Engineer: The target is ribonuclease P protein component 2 from Archaea, part of the enzyme that trims precursor tRNAs. What is its site like?

Analyst: It spans helices and strands, with a hydrophobic middle and charged edges. Everything said here about structures and binding is computed, not measured.

Engineer: The target sequence is: MVKAHAPKRRYVMFEVLGNEFSEEELKNGIYAEALKFFGEYGSSFVQLKLVEYNAAEKRGILRCARDKIEDVLGFLALVEELNGKKARLLAKRTSGTINKLKEKEATDRNASPSSNTQESTSPP

The starting binder, a 64-residue minibinder with three helices, is: GSSEEAALAAAEADLEQLEKEAKGLSEKEAIVKQLEYALKYMPDKKSPEYIKIYNYYKKLSAEL

Structure prediction before any mutation:
Amino acid sequence: MVKAHAPKRRYVMFEVLGNEFSEEELKNGIYAEALKFFGEYGSSFVQLKLVEYNAAEKRGILRCARDKIEDVLGFLALVEELNGKKARLLAKRTSGTINKLKEKEATDRNASPSSNTQESTSPP
Amino acid sequence: GSSEEAALAAAEADLEQLEKEAKGLSEKEAIVKQLEYALKYMPDKKSPEYIKIYNYYKKLSAEL
């Protein structure tokens, strides 16, 4: 392997307040707002990804570069609309792993999970 | 560990504490707390991102 090291990542669990969105609407809206805020150049360093969204609970998980988590928290707080519909994105928790965010390390793996983006780590 | 890693761990702990304290806050108050957290821990306080976040924070805080 020729790469010196892989960048570290961080995850933020967030709640959507205001209007309701499908996962696709939320993803496209967040990505559009992130592009406006960070620009193409900045976005290449933030590496924002919607990992999952539960529309019934209005909760989702975003992933970003570790050194950009604070920028992402501020960005989320600035958002007032997604796709022209009023919404706020309230961060609830951050962590280095999805398991820590969910407080359920082993549960993510015991149900023969599909090929979604998951980080395999043990909880503390 | 490194002082950078210790600072990141402290920032995560601060956000978890703020989540507990935000119960009972209005939506605007909770957003202001999130902005304060971001501004406190962002490493480059001269970046365009920081300036935009700071200006929005000032505007929103004045409305409380």
């Amino acid at each position: 392997m020729v790469k010196a090291h892989a960048p570290k990542r961080r995850y933020v669990m967030f709640e959507v307040l205001g209007n309701e969105f499908s996962e696709e609407e939320l993803k496209n809206g967040i990505y559009a707002e992130a592009l406006k805020f960070f620009g193409e150049y900045g976005s290449s360093f933030v590496q924002l990804k919607l990992v999952e969204y539960n529309a019934a609970e209005k909760r989702g998980i975003l992933r970003c570069a570790r050194d950009k988590i604070e920028d992402v928290l501020g960005f989320l707080a600035l958002v007032e609309e997604l796709n022209g519909k009023k919404a706020r994105l309230l961060a609830k928790r951050t962590s280095g792993t999805i398991n820590k965010l969910k407080e359920k390390e082993a549960t993510d793996r015991n149900a023969s999970p599909s090929s979604n983006t998951q980080e395999s780590t043990s909880p503390p | 560990g490194s002082s950078e890693e210790a600072a990141l761990a402290a920032a995560e702990a601060d956000l978890e504490q703020l989540e507990k304290e935000a119960k009972g806050l209005s939506e605007k108050e909770a957003i202001v707390k999130q902005l304060e957290y971001a501004l406190k821990y962002m490493p480059d306080k001269k970046s365009p991102e920081y300036i935009k976040i700071y200006n929005y924070y000032k505007k929103l805080s004045a409305e409380l």

Each design is compared with its parent, the best so far. What does Ala30→Ile do in binder helix 2, against target Leu90?

Analyst: It is predicted to be neutral, so the parent stays. Isoleucine touches the same leucine, and its extra bulk apparently adds little.

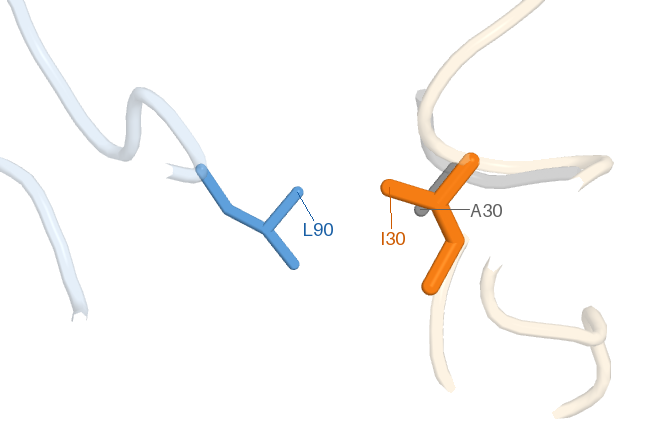
Ala30→Ile beside target Leu90, with the old side chain gray, the new one orange and target residues blue. Dashes in these pictures mark polar contacts in a single prediction; the description keeps to bonds found in a majority of the models.

Engineer: Binder Leu35, also in helix 2, rests on target Ala77. What about Leu35→Tyr?

Analyst: Predicted binding is greatly reduced. No reliable bound arrangement emerges, perhaps because the ring is too large for this spot.

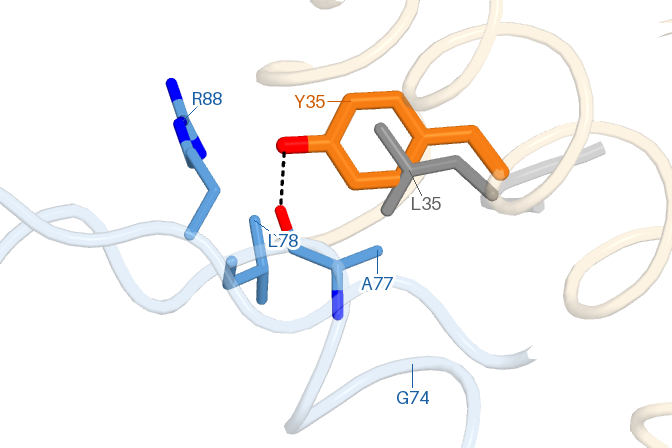
Leu35→Tyr with target Gly74, Ala77, Leu78 and Arg88.

Engineer: In helix 3, binder Glu49 touches target Phe37 and Phe38, near the similarly charged Asp71. How does Glu49→Ile fare?

Analyst: Predicted binding is essentially unchanged. Isoleucine touches all three and removes the charge, which suggests the repulsion costs little.

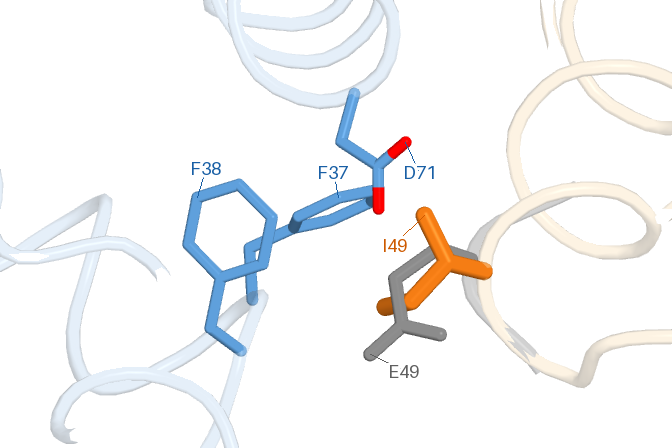
Glu49→Ile with target Phe37, Phe38 and Asp71.

Engineer: Binder Glu19, in helix 1, lies against target Lys92 and forms a salt bridge with Arg93. And Glu19→Asp?

Analyst: This design is a better predicted binder and becomes the parent. Aspartate bridges to both target residues, probably because its shorter side chain positions the carboxylate to serve both positive charges.

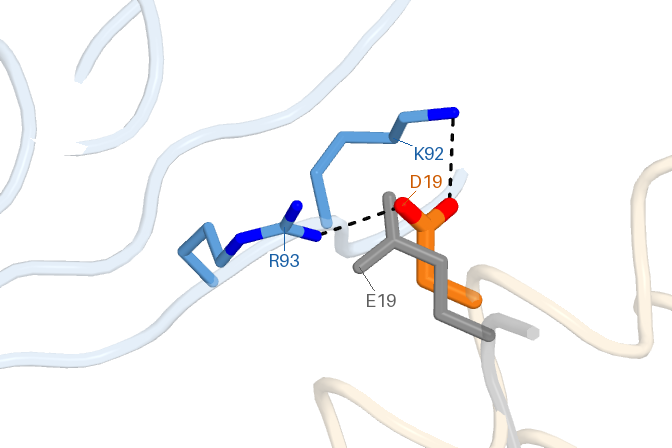
Glu19→Asp with target Lys92 and Arg93.

Engineer: What of Ile53→Val in helix 3, where isoleucine meets target Phe37 and Gly74?

Analyst: The replacement is predicted to be neutral and is not kept. Valine holds both contacts and touches target Leu78, so a smaller hydrophobic group seems sufficient.

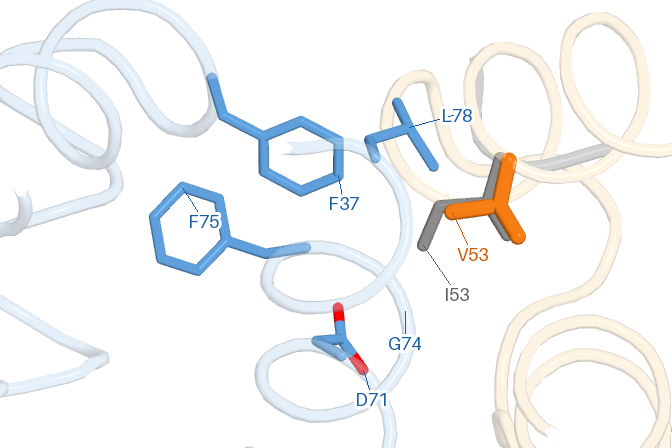
Ile53→Val with target Phe37, Gly74 and Leu78.

Engineer: Back at the binder alanine facing target Leu90, what does Ala30→Met do?

Analyst: It is predicted to be deleterious. Methionine still touches that leucine, so the contacts don't explain why it differs from isoleucine.

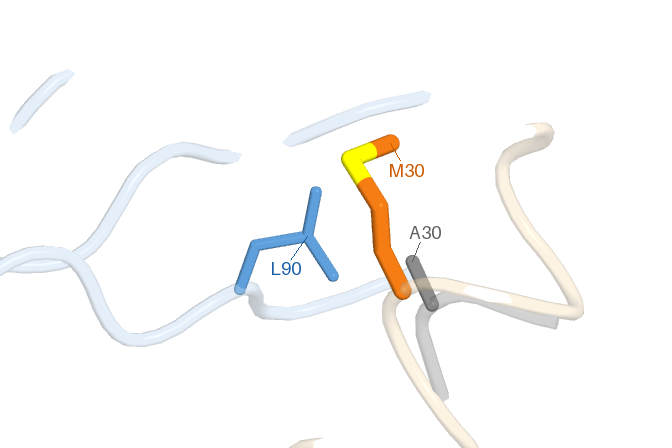
Ala30→Met with target Leu90.

Engineer: Binder Leu15, in helix 1, lies across target Lys92, Arg93 and Thr94. What happens with Leu15→Lys?

Analyst: The design is a much poorer predicted binder. Lysine only grazes the target, and binder Glu12 and Asp19 lose packing too. A positive charge probably sits badly on this already basic strand.

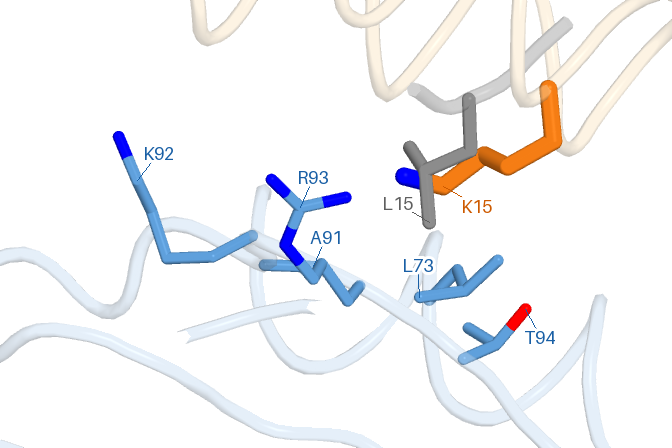
Leu15→Lys with target Leu73, Ala91, Lys92, Arg93 and Thr94.

Engineer: And Ile31→Gln in helix 2, where isoleucine contacts target Ala77, Arg88 and Leu90?

Analyst: Predicted binding is sharply reduced. Glutamine hydrogen-bonds to the backbone of target Ala77, but the packing goes, as does the bond from binder Gln34 to target Leu73. The polar contact seems a poor exchange for hydrophobic burial.

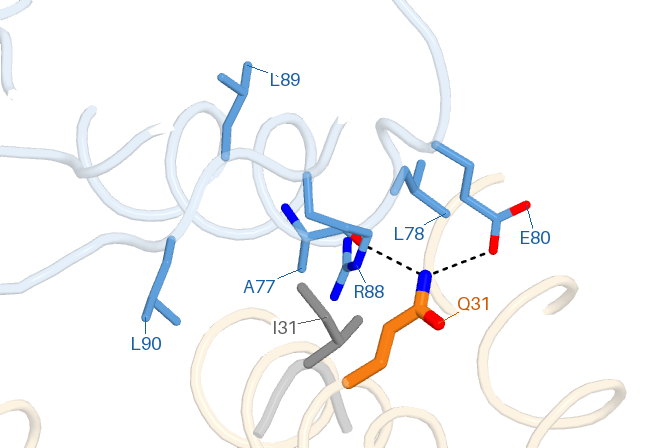
Ile31→Gln with target Ala77, Arg88 and Leu90.

Engineer: Binder Glu27, early in helix 2, touches target Leu17 and Arg88. How about Glu27→Arg?

Analyst: That gives a poorer predicted binder. Both contacts persist, so the cause is unclear, though a positive charge near the target's arginine may be unfavorable.

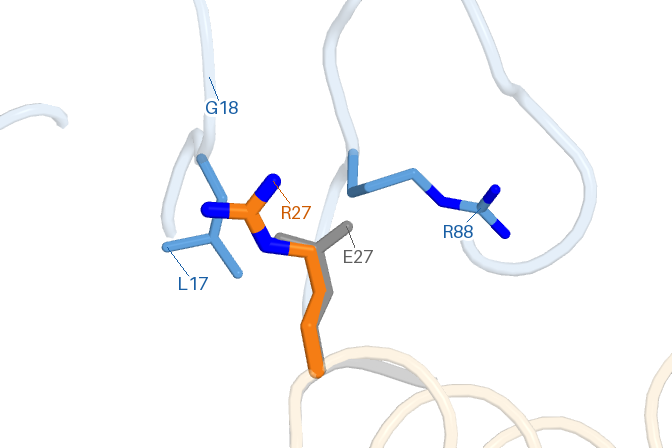
Glu27→Arg with target Leu17, Gly18 and Arg88.

Engineer: What does Glu49→Lys do, where glutamate sits on target Phe37 and Phe38 near Asp71?

Analyst: It is predicted to be strongly deleterious. Lysine keeps both ring contacts but forms no salt bridge with target Asp71, and binder Lys52 loses its hydrogen bond to the backbone of target Phe37. These changes don't readily explain so large an effect.

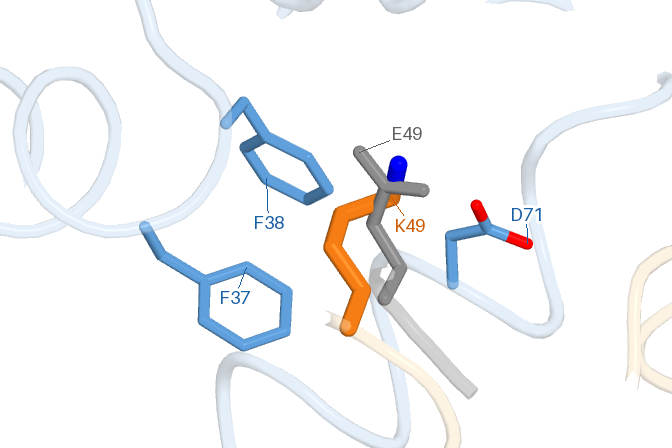
Glu49→Lys with target Phe37, Phe38 and Asp71.

Engineer: In helix 1, binder Glu12 forms a salt bridge with target Arg10 and touches Thr94. What about Glu12→Lys?

Analyst: Predicted binding is reduced. Lysine finds no lasting partner, and the binder shifts on the target. Reversing the charge likely removes an anchor for this helix.

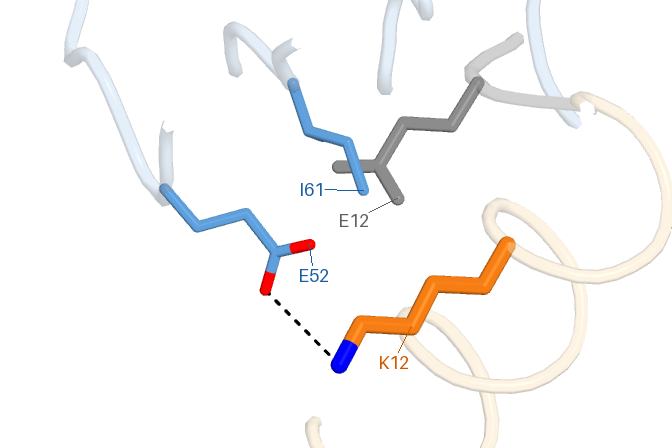
Glu12→Lys with target Glu52 and Ile61, the old binder overlaid on the new pose.

Engineer: And Leu15→Ala, at the leucine covering target Lys92, Arg93 and Thr94?

Analyst: This is a poorer predicted binder. Alanine merely brushes target Thr94. Since it adds no charge, leucine's bulk itself appears to matter.

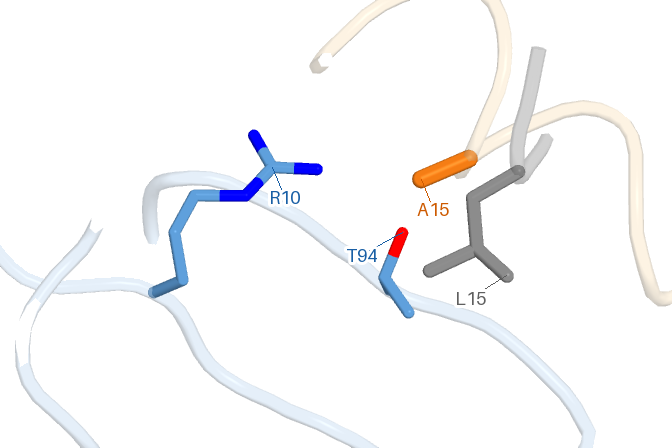
Leu15→Ala with target Arg10 and Thr94, the old binder overlaid on the new pose.

Engineer: Binder Tyr56, in helix 3, leans on target Leu78 and Glu80 and hydrogen-bonds to Glu80 and Arg88. How does Tyr56→Phe fare?

Analyst: Predicted binding is greatly reduced. The ring keeps its packing, but both hydrogen bonds vanish, which points to the hydroxyl as the important feature.

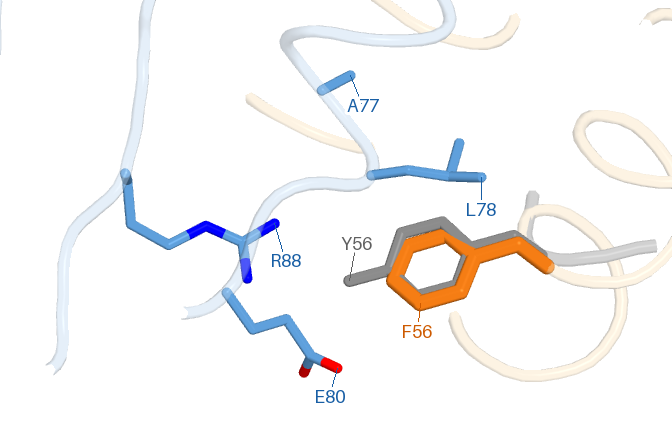
Tyr56→Phe with target Leu78, Glu80 and Arg88.

Engineer: Binder Ala11, in helix 1, has no consistent contact with the target. What does Ala11→Leu do?

Analyst: It is predicted to be beneficial, and joins Asp19 in the parent. Leucine reaches target Leu73, while binder Tyr37 loses touch with that residue. Covering this hydrophobic spot from helix 1 probably outweighs the loss.

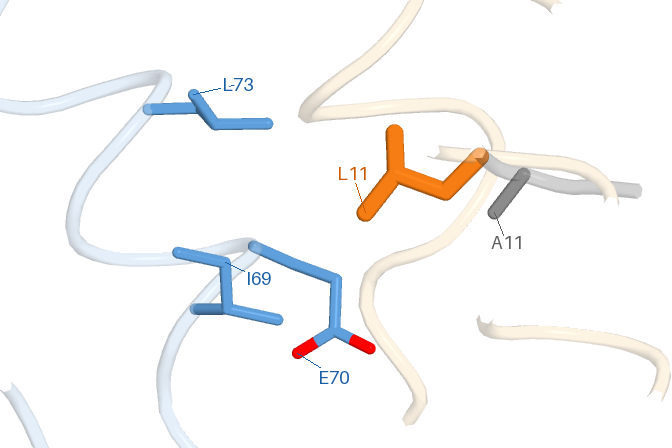
Ala11→Leu with target Ile69, Glu70 and Leu73.

Engineer: In this parent, Ile53 contacts target Phe37, Gly74 and Leu78. What about Ile53→Asn?

Analyst: Predicted binding is reduced. Asparagine keeps the latter two contacts but loses the phenylalanine, and its polar amide likely suits this oily patch poorly.

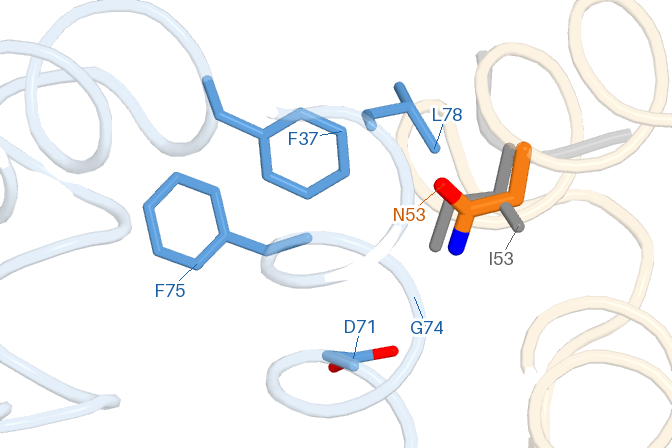
Ile53→Asn with target Phe37, Gly74 and Leu78.

Engineer: And Ile53→Phe, starting from those same contacts?

Analyst: It is predicted to be neutral, so isoleucine stays. The ring additionally reaches target Asp71 and Phe75, but binder Met42, Glu49 and Lys52 each lose an interaction, possibly cancelling the gain.

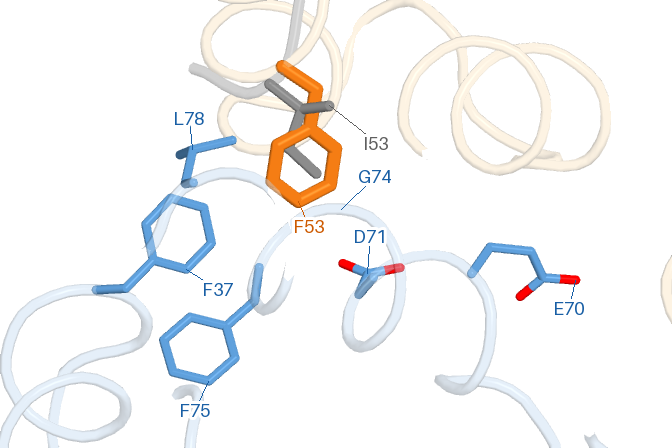
Ile53→Phe with target Phe37, Asp71, Gly74, Phe75 and Leu78.

Engineer: Binder Gln34, in helix 2, hydrogen-bonds to the backbones of target Leu73 and Ala91 and touches Ala77. What happens with Gln34→Trp?

Analyst: The result is a far poorer predicted binder. Tryptophan touches target Leu73 and Ala91 but bonds only to the latter, and binder Glu27 loses its contacts. Glutamine's amide can both donate and accept hydrogen bonds, probably linking the target's helix and strand as the bulky indole cannot.

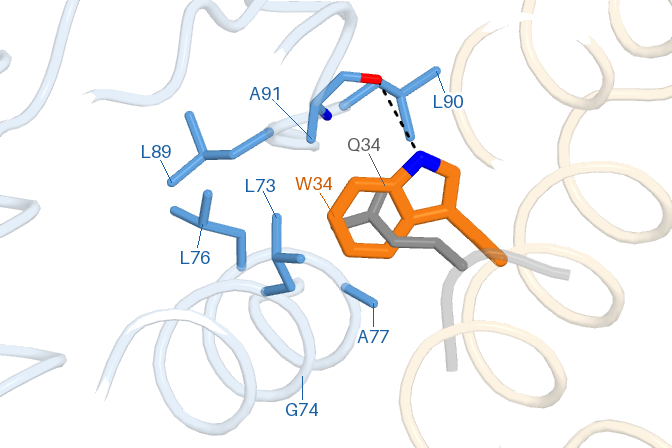
Gln34→Trp with target Leu73, Ala77 and Ala91.

Engineer: What of Glu49→Ser, at the glutamate beside target Phe37, Phe38 and Asp71?

Analyst: Predicted binding is about the same, and the parent stays. Serine hydrogen-bonds to target Asp71 and gives up Phe38, perhaps an even trade.

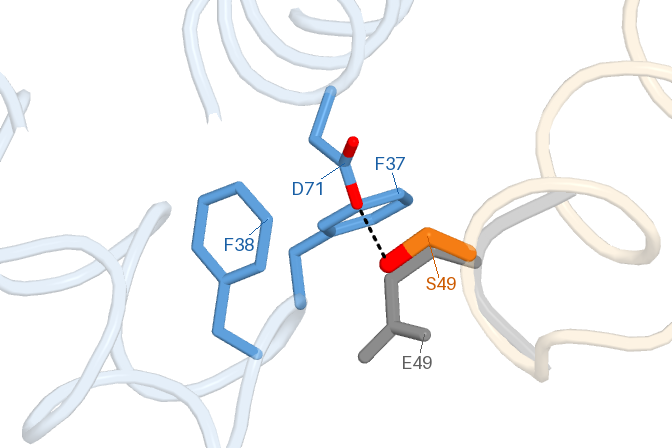
Glu49→Ser with target Phe37, Phe38 and Asp71.

Engineer: Binder Ile31 now rests on target Ala77 and Arg88. How does Ile31→Lys fare?

Analyst: It is predicted to be deleterious. Lysine hydrogen-bonds to the backbones of target Ala77 and Val79, but the binder shifts and its Glu12 loses the salt bridge to target Arg10. As with glutamine, polar bonds seem not to replace hydrophobic fit.

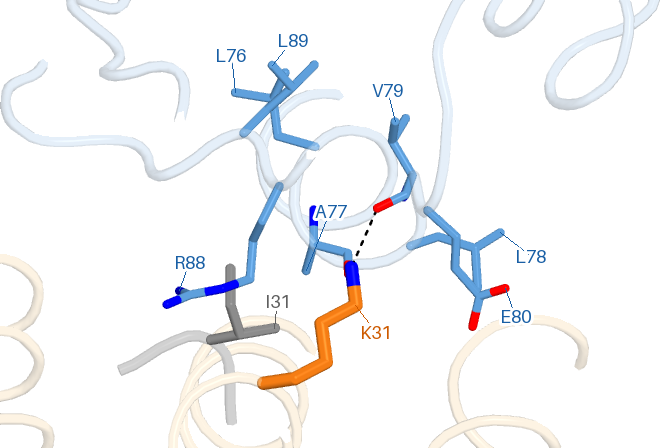
Ile31→Lys with target Ala77, Val79 and Arg88.

Engineer: Which design is best overall?

Analyst: The one carrying Glu19→Asp and Ala11→Leu. It is a far better predicted binder than the start, with a confidently modelled interface. Its sequence is: GSSEEAALAALEADLEQLDKEAKGLSEKEAIVKQLEYALKYMPDKKSPEYIKIYNYYKKLSAEL

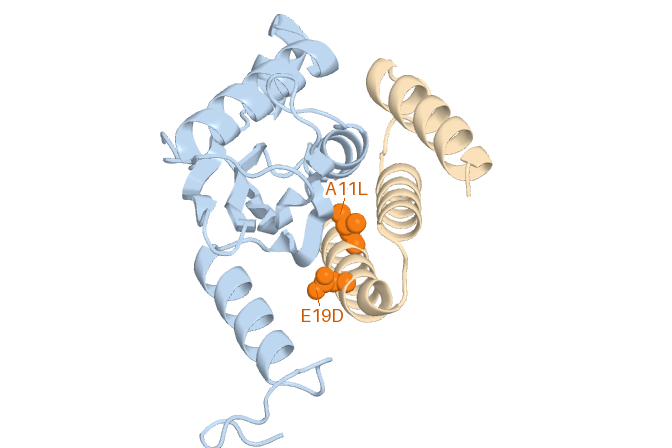
The final complex, with the target pale blue, the binder pale orange, and Ala11→Leu and Glu19→Asp as orange spheres.

Engineer: What does this target want from a binder?

Analyst: In helix 1, the predictions favor leucines at 11 and 15, covering target Leu73 and the strand around Arg93. They also favor acids facing the target's basic residues: glutamate at 12 for Arg10, and aspartate at 19 for Lys92 and Arg93.

In helix 2, they favor binder Ile31 and Leu35 against target Ala77, with binder Gln34 bonding to the target's backbone. In helix 3, they favor tyrosine at 56, whose hydroxyl reaches target Glu80 and Arg88, and a hydrophobic residue at 53, where size matters less.

Binder position 49 tolerates isoleucine or serine, and position 30 accepts isoleucine but not methionine. The predictions argue against positive charges at binder positions 12, 15, 27, 31 and 49, polar side chains at 31 and 53, large rings at 34 and 35, and trimming Leu15 or the hydroxyl of Tyr56.